# Mutating a minibinder against glycine cleavage system H protein

The target is glycine cleavage system H protein.

Target sequence: MDPETLRFTETDEWVGRDGEIAVVGITQYAVEQLSDLLQIELPKVGTKLKAGQPFGEIESVKSVNDLNAPVSGEVVEVNPAVVADASAITSGPYTTGWLLKVRLDDPSEIDRLLDHAGYQAKIAAADH

Starting binder sequence: DEEIEEIIEQLEHVIRMYRRNVRRMAEYLRREDASEEEVERHMRILQRYEEAIRRLLEELEEALQ

The two are predicted to dock like this:
Amino acid sequence: MDPETLRFTETDEWVGRDGEIAVVGITQYAVEQLSDLLQIELPKVGTKLKAGQPFGEIESVKSVNDLNAPVSGEVVEVNPAVVADASAITSGPYTTGWLLKVRLDDPSEIDRLLDHAGYQAKIAAADH
Amino acid sequence: DEEIEEIIEQLEHVIRMYRRNVRRMAEYLRREDASEEEVERHMRILQRYEEAIRRLLEELEEALQ
Repeated sequence: MDPETLRFTETDEWVGRDGEIAVVGITQYAVEQLSDLLQIELPKVGTKLKAGQPFGEIESVKSVNDLNAPVSGEVVEVNPAVVADASAITSGPYTTGWLLKVRLDDPSEIDRLLDHAGYQAKIAAADH
Repeated sequence: DEEIEEIIEQLEHVIRMYRRNVRRMAEYLRREDASEEEVERHMRILQRYEEAIRRLLEELEEALQ
């Protein structure tokens, strides 16, 4: 997905909308901050997410981080390539490295997230 | 030495997570509905941690030369 069309959380998750379905992943910036990815814990299909609450964890040689839901809804798909090998995220965090597909409860939640320019400003301010 | 301290911190983190994942595999193996596919997935996860530990030990050895 084109990053310029995505919305972003303060904790480096992205969401892209395709009708009633949202695709969720982590940003290239997050991949760079984590370094070597060892494992990811993702929910099962049918799990209900609530925006702002953790839905999983990602583990690297540096840290373990919560993955926070950008939107509320029901998980309808989990990326099998990522489940099999978390390093698949690194190959294309906005493309082949997506994490979940969610049937949206409230599409307006996406509009409250950072757009691409806002997210770029946020990470530029965080980098010193 | 700052490089050595960083390597040790990463080793401690990875070893702690390895122990957690061993516990998770042990819990999964107690299930009556444990599948071969899921057991293999748990084993692959443990192997990644083992490789990370080995790499960090090699880095530590080189840093100590």

Every structure and binding outcome here is computed rather than measured.

## Round 1: H13Q and R48Y

What H13Q with R48Y produces is weaker predicted binding. In the starting design, H13 on binder helix 1 hydrogen-bonds to the backbone of target S60 and S63. R48 on helix 2 bonds to the backbone of target L38 and A84 and forms a salt bridge with target D85. The variant cannot be placed reliably, and neither mutation can be blamed alone. The starting sequence remains the working design.

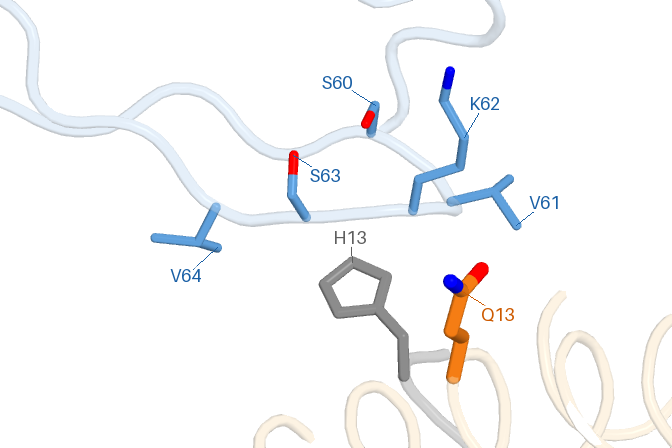
H13Q beside target S60 to V64, with the old side chain gray, the new one orange and target residues blue. The close-ups each come from a single predicted structure, whose polar contacts are dashed; the text follows the consensus of the predictions, so the two can differ.

## Round 2: R24G and R48G

What R24G and R48G do to modelled binding, relative to the working design, is reduce it. Binder R24, on helix 1, pairs with target E41, much as R48 pairs with target D85. Glycine has no side chain to make either salt bridge and tends to loosen helices. Either effect could explain why no dependable complex emerges.

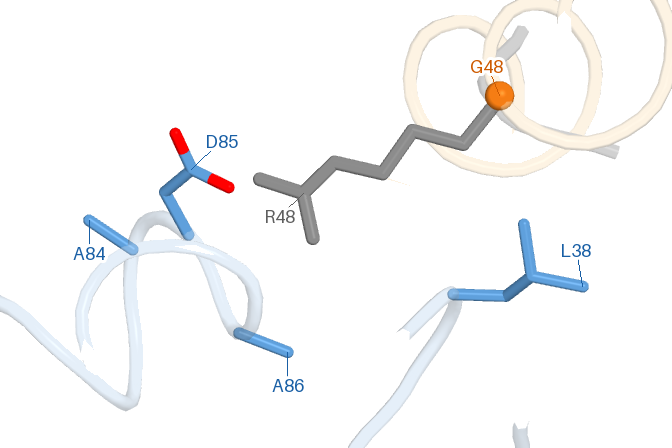
R48G near target L38, A84 and D85.

## Round 3: M17R and M25F

The M17R and M25F variant behaves as an improved binder in the prediction. On helix 1, M17 rests against target V64. Arginine keeps that contact and adds packing and a salt bridge with target E59, so its long stem and charged tip appear to suit this mixed surface. Binder position 25 has no steady target contact before or after, making M17R the likelier contributor. Both mutations enter the working design.

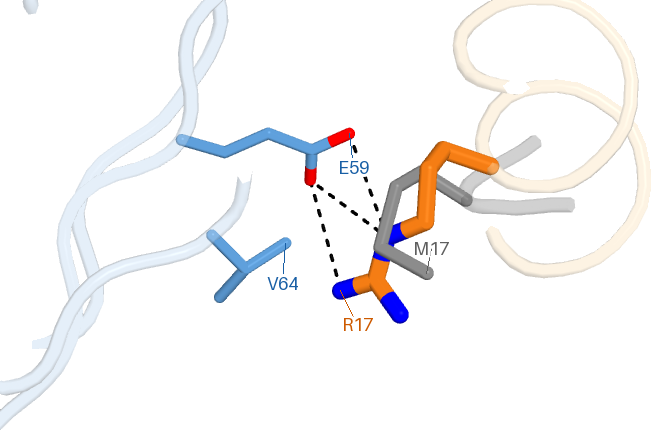
M17R with target E59 and V64.

## Round 4: N21Y and R24E

What N21Y and R24E yield is weaker computed binding. On helix 1, N21 hydrogen-bonds to target Q39, which the bulkier tyrosine only grazes. Reversing the charge at position 24 removes its salt bridge to target E41, and binder R20 loses that partner too. Any of these losses could matter, and both mutations are dropped.

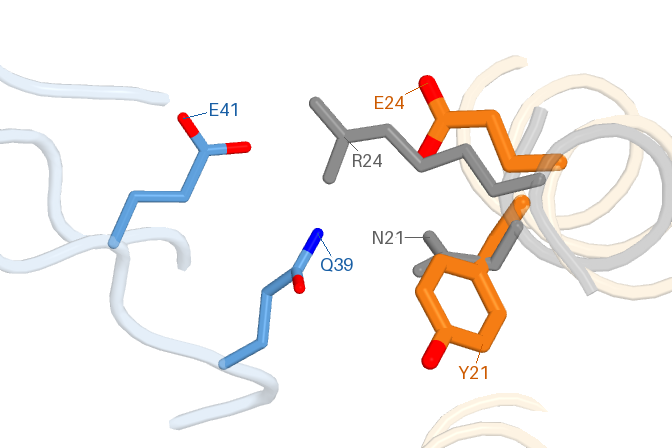
N21Y and R24E with target Q39 and E41.

## Round 5: R24K and R55E

R24K and R55E together do essentially nothing to predicted binding. Lysine preserves the positive charge and the salt bridge to target E41. On helix 2, R55 only brushes target D36 in the working design, and glutamate puts a like charge near it. That potential repulsion brings no evident net cost, but the pair is not adopted.

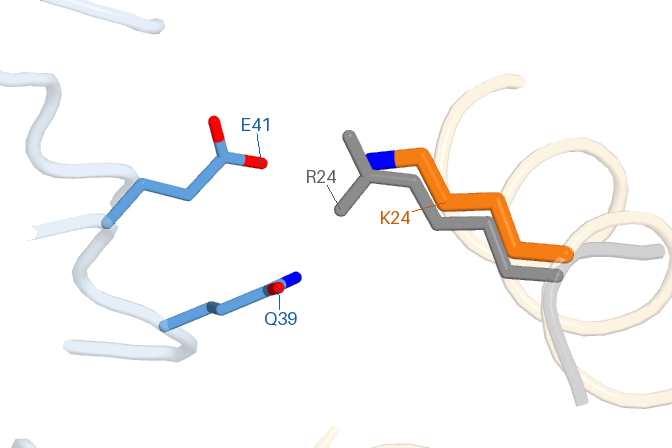
R24K beside target Q39 and E41.

## Round 6: V14E and R20N

The variant with V14E and R20N is modelled as a severely compromised binder. On helix 1, V14 nestles against target L38 and V61, while R20 forms a salt bridge with target E41. The variant has no trustworthy placement. Plausibly, a carboxylate is costly beside those nonpolar side chains, while the short, neutral asparagine cannot replace the salt bridge.

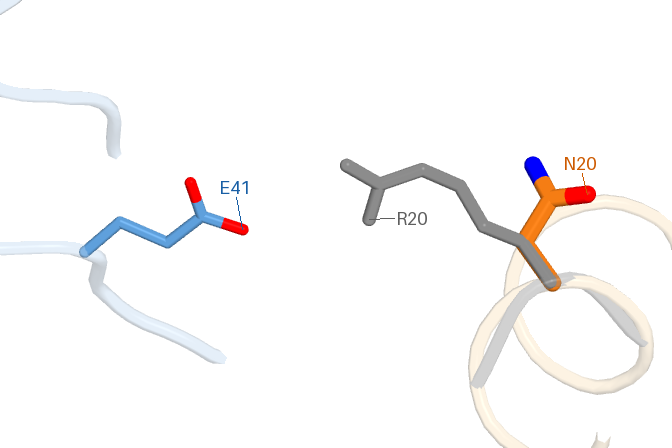
R20N near target E41, with the variant laid onto the earlier design's pose.

## Round 7: Q10E and R17M

What Q10E with R17M produces is a drop in expected affinity. Q10, early in helix 1, lies against target V61, whereas glutamate only skims target V61 and K62. Methionine at 17 still touches target E59 and V64 but gives up the salt bridge. Binder R20 pairs with E59 instead, apparently without making up the difference. This fits a preference for R17, although Q10E may share the blame.

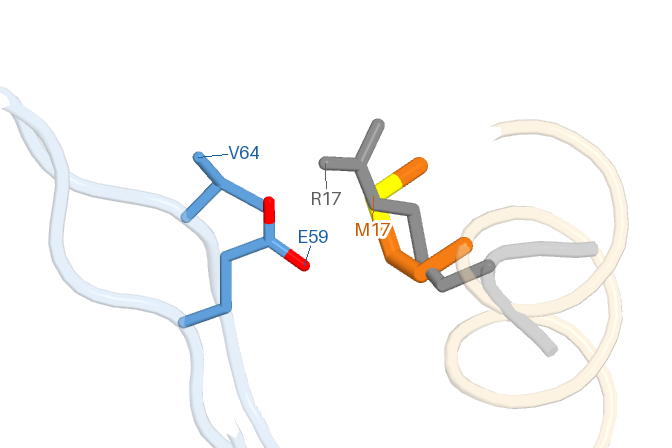
R17M with target E59 and V64.

## Round 8: H13V and R44V

The effect of H13V and R44V on computed binding is to reduce it. Binder H13 bonds to the backbone of target S60 and leans on target V61 and S63, while the shorter, nonpolar valine makes no lasting contact. On helix 2, position 44 trades a faint touch of target A84 for packing against target D85.

Contacts also shift elsewhere: binder R17, for example, leaves target V64 and bonds to the S60 backbone. Losing the histidine is a plausible cause, though it is not isolated.

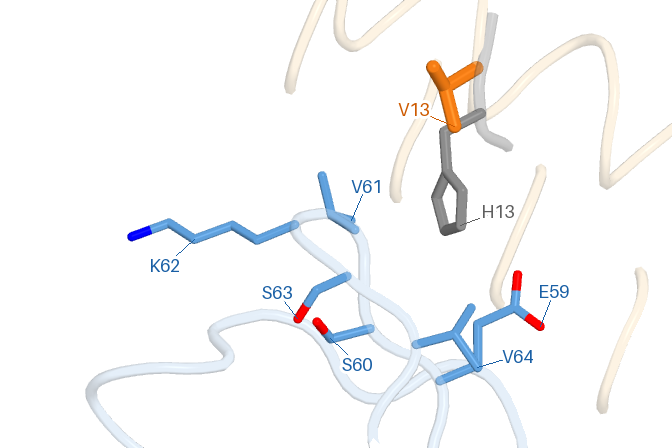
H13V beside target E59 to V64.

## Round 9: R48Y and R55L

With R48Y and R55L, the design behaves as a much poorer binder in the model. In the working design, R48 hydrogen-bonds to the backbone of target L37, and R55 sits just within reach of target D36. Both mutations remove positive charge from helix 2 near acidic target residues, which may hurt, but the variant's position is too uncertain to read new contacts.

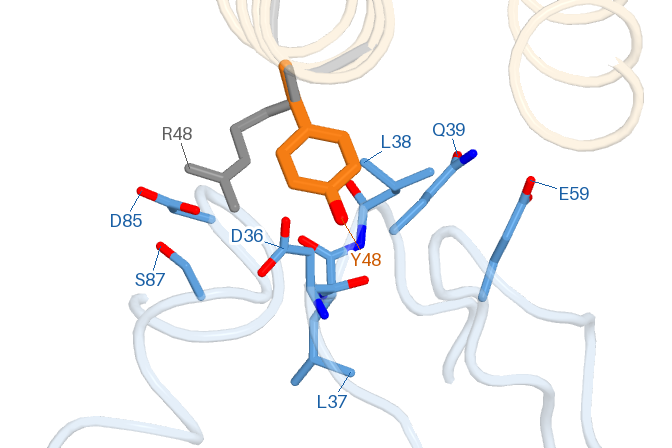
R48Y near target L37, L38 and D85, with the variant superimposed on the earlier design's pose.

## Round 10: H13R and R44F

What H13R and R44F deliver is essentially unaltered predicted binding. Arginine at 13 replaces the bond to target S60 with bonds to the backbone of target V61 and K62, suggesting that another hydrogen-bond donor can serve here. Binder F44 settles against target D85. Elsewhere, binder R17 gains a salt bridge to target E57, and binder L56 replaces V14 against target V61. The working design is unchanged.

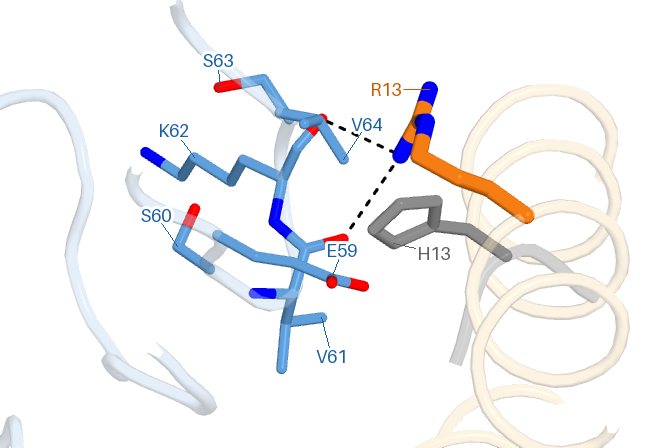
H13R beside target E59 to V64.

## Round 11: R48Y

What R48Y alone does to modelled binding is reduce it sharply. The arginine that bonds to the backbone of target L37 is gone, and no reliable binding arrangement is found. Tyrosine is therefore enough to cause a large loss in this design, and it may underlie rounds 1 and 9 as well. Its rigid ring perhaps fits badly where a flexible chain can adapt.

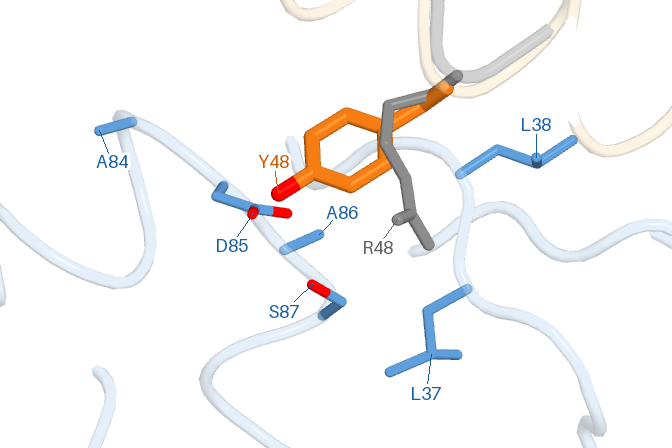
R48Y among target L37, L38 and A84 to S87, with the variant overlaid on the earlier design's pose.

## Round 12: H13M and R17H

The H13M and R17H variant is predicted to be a badly weakened binder. Methionine cannot donate the hydrogen bond that H13 gives to the backbone of target S60. Histidine at 17 is shorter than arginine and mostly neutral, making it an unlikely salt-bridge partner for target E59. These are chemical inferences, since the model does not settle on a credible complex.

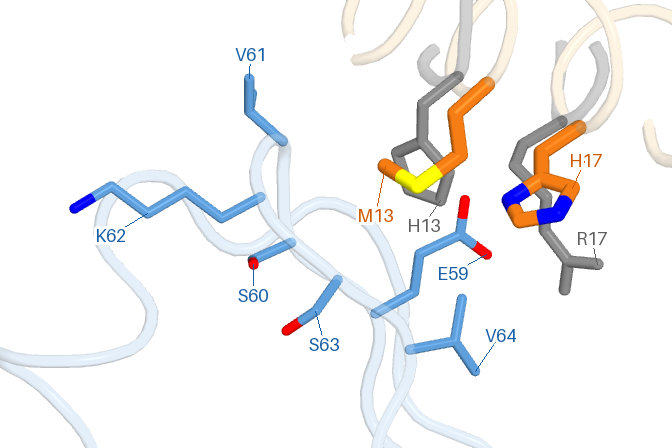
H13M and R17H with target E59 to V64.

## Round 13: Y49H

What Y49H produces is much tighter predicted binding. On helix 2, Y49 lies against target L38 and E59 and hydrogen-bonds to target Q39 and E59. Histidine keeps all of this except the bond to Q39, which binder R17 takes up. Binder R41 and R44 now rest against target V83 and D85, respectively, while R48 loses its bond to target L37.

The smaller ring may let its neighbors seat better, though the contacts do not fully explain so large a gain. Y49H joins the working design.

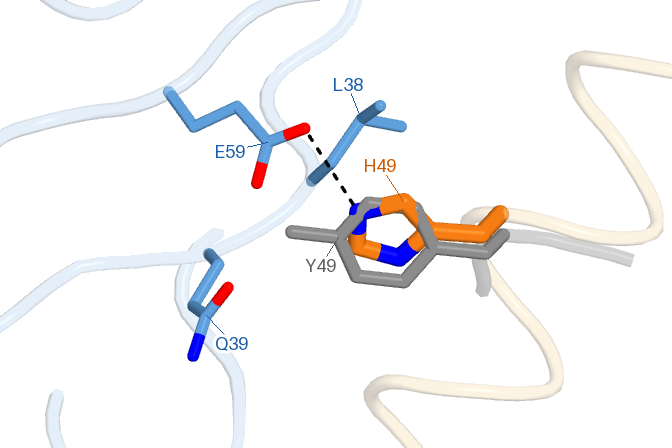
Y49H with target L38, Q39 and E59.

## Round 14: R44N

Relative to the working design, R44N does next to nothing to expected affinity. The arginine's packing against target D85 gives way to a hydrogen bond to the backbone of target A84, and binder Q10 gains contact with target V61. The exchange seems roughly even, and R44 stays.

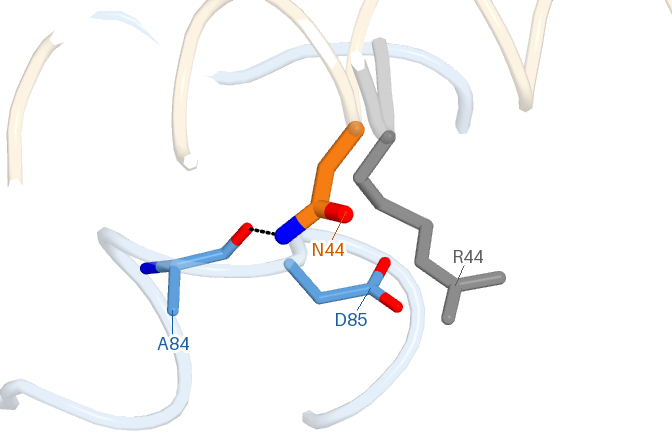
R44N beside target A84 and D85.

## Round 15: I15T and R48L

The I15T and R48L variant comes out as a stronger binder in the prediction. By now, binder R48 touches target L38, forms a salt bridge with target D85 and hydrogen-bonds to target S87. Leucine retains only the L38 contact, so those polar interactions appear dispensable here.

On helix 1, position 15 has no steady target contact in either form, while Q10 gains contact with target K62. A good nonpolar fit between the leucines could explain the improvement, but a contribution from I15T cannot be excluded. Both mutations are carried forward.

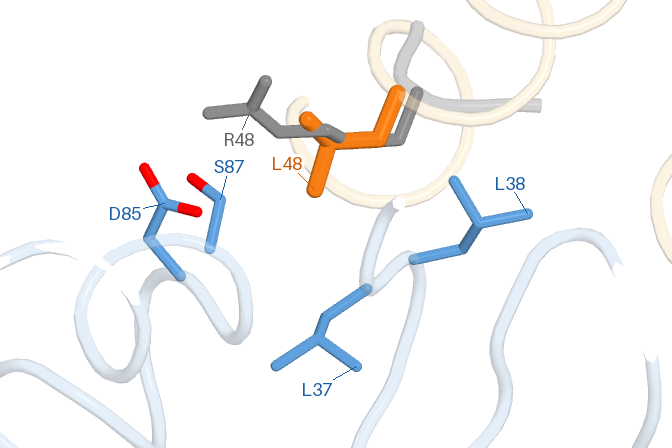
R48L with target L37, L38, D85 and S87.

## Round 16: E36P and R44N

What E36P with R44N produces is weaker modelled binding. Binder R44 now has a salt bridge as well as packing with target D85, whereas asparagine scarcely reaches target A84 and D85. Binder position 36 makes no steady target contact either way, but proline could disturb helix 2. Since R44N was neutral in round 14, the loss may reflect the proline, the arginine's new role, or both. Neither mutation is kept.

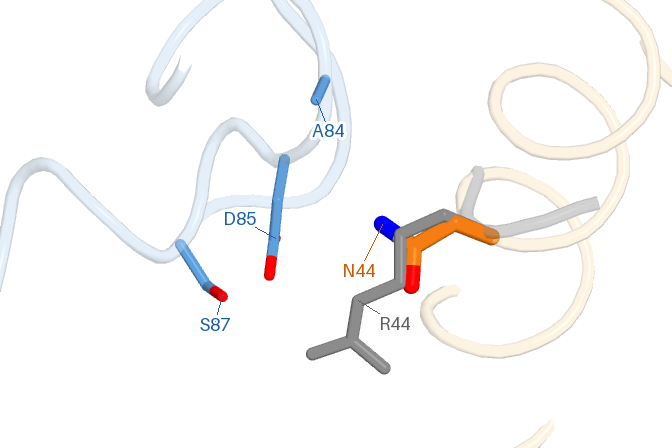
R44N near target A84, D85 and S87.

## The design with I15T, M17R, M25F, R48L and Y49H

The best design is the one from round 15. It is predicted to bind far better than the start, with a confidently modelled interface.

Final binder sequence: DEEIEEIIEQLEHVTRRYRRNVRRFAEYLRREDASEEEVERHMRILQLHEEAIRRLLEELEEALQ

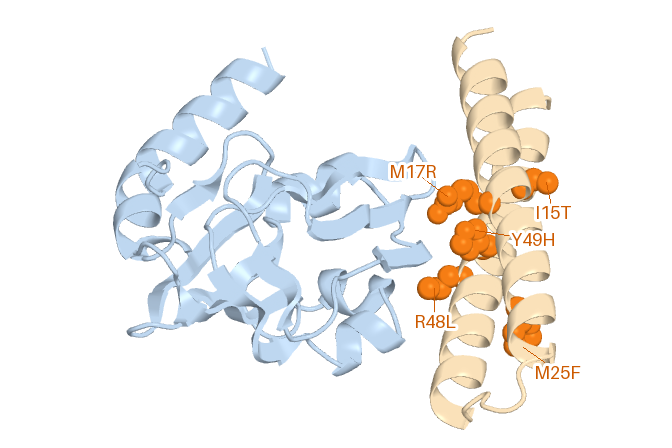
The whole final complex, with the target pale blue, the binder pale orange and side chains that differ from the start as orange spheres.

## What the predictions favor against this target

The predictions favor modestly sized side chains around target L38: nonpolar V14, L48 and A52 from the binder, together with H49, which also hydrogen-bonds to target E59. Histidine in place of tyrosine at 49 is the only gain traced to a single mutation.

On helix 1, they favor a hydrogen-bond donor at 13, histidine or arginine, that reaches the backbone of target S60 to S63. They also favor arginine at 17 for target E59, Q39 and V64, a small polar N21 for target Q39, and arginine or lysine at 24 for target E41. These preferences are inferred from paired mutations. On helix 2, binder R41, R44 and R55 meet target V83, D85 and D36, respectively, although 44 and 55 tolerate some replacements.

The clearest thing to avoid is tyrosine at binder position 48, at least alongside Y49. The predictions also disfavor variants that put an acid at 14 or 24, a nonpolar residue at 13, methionine or histidine at 17, or glycines in place of interface arginines.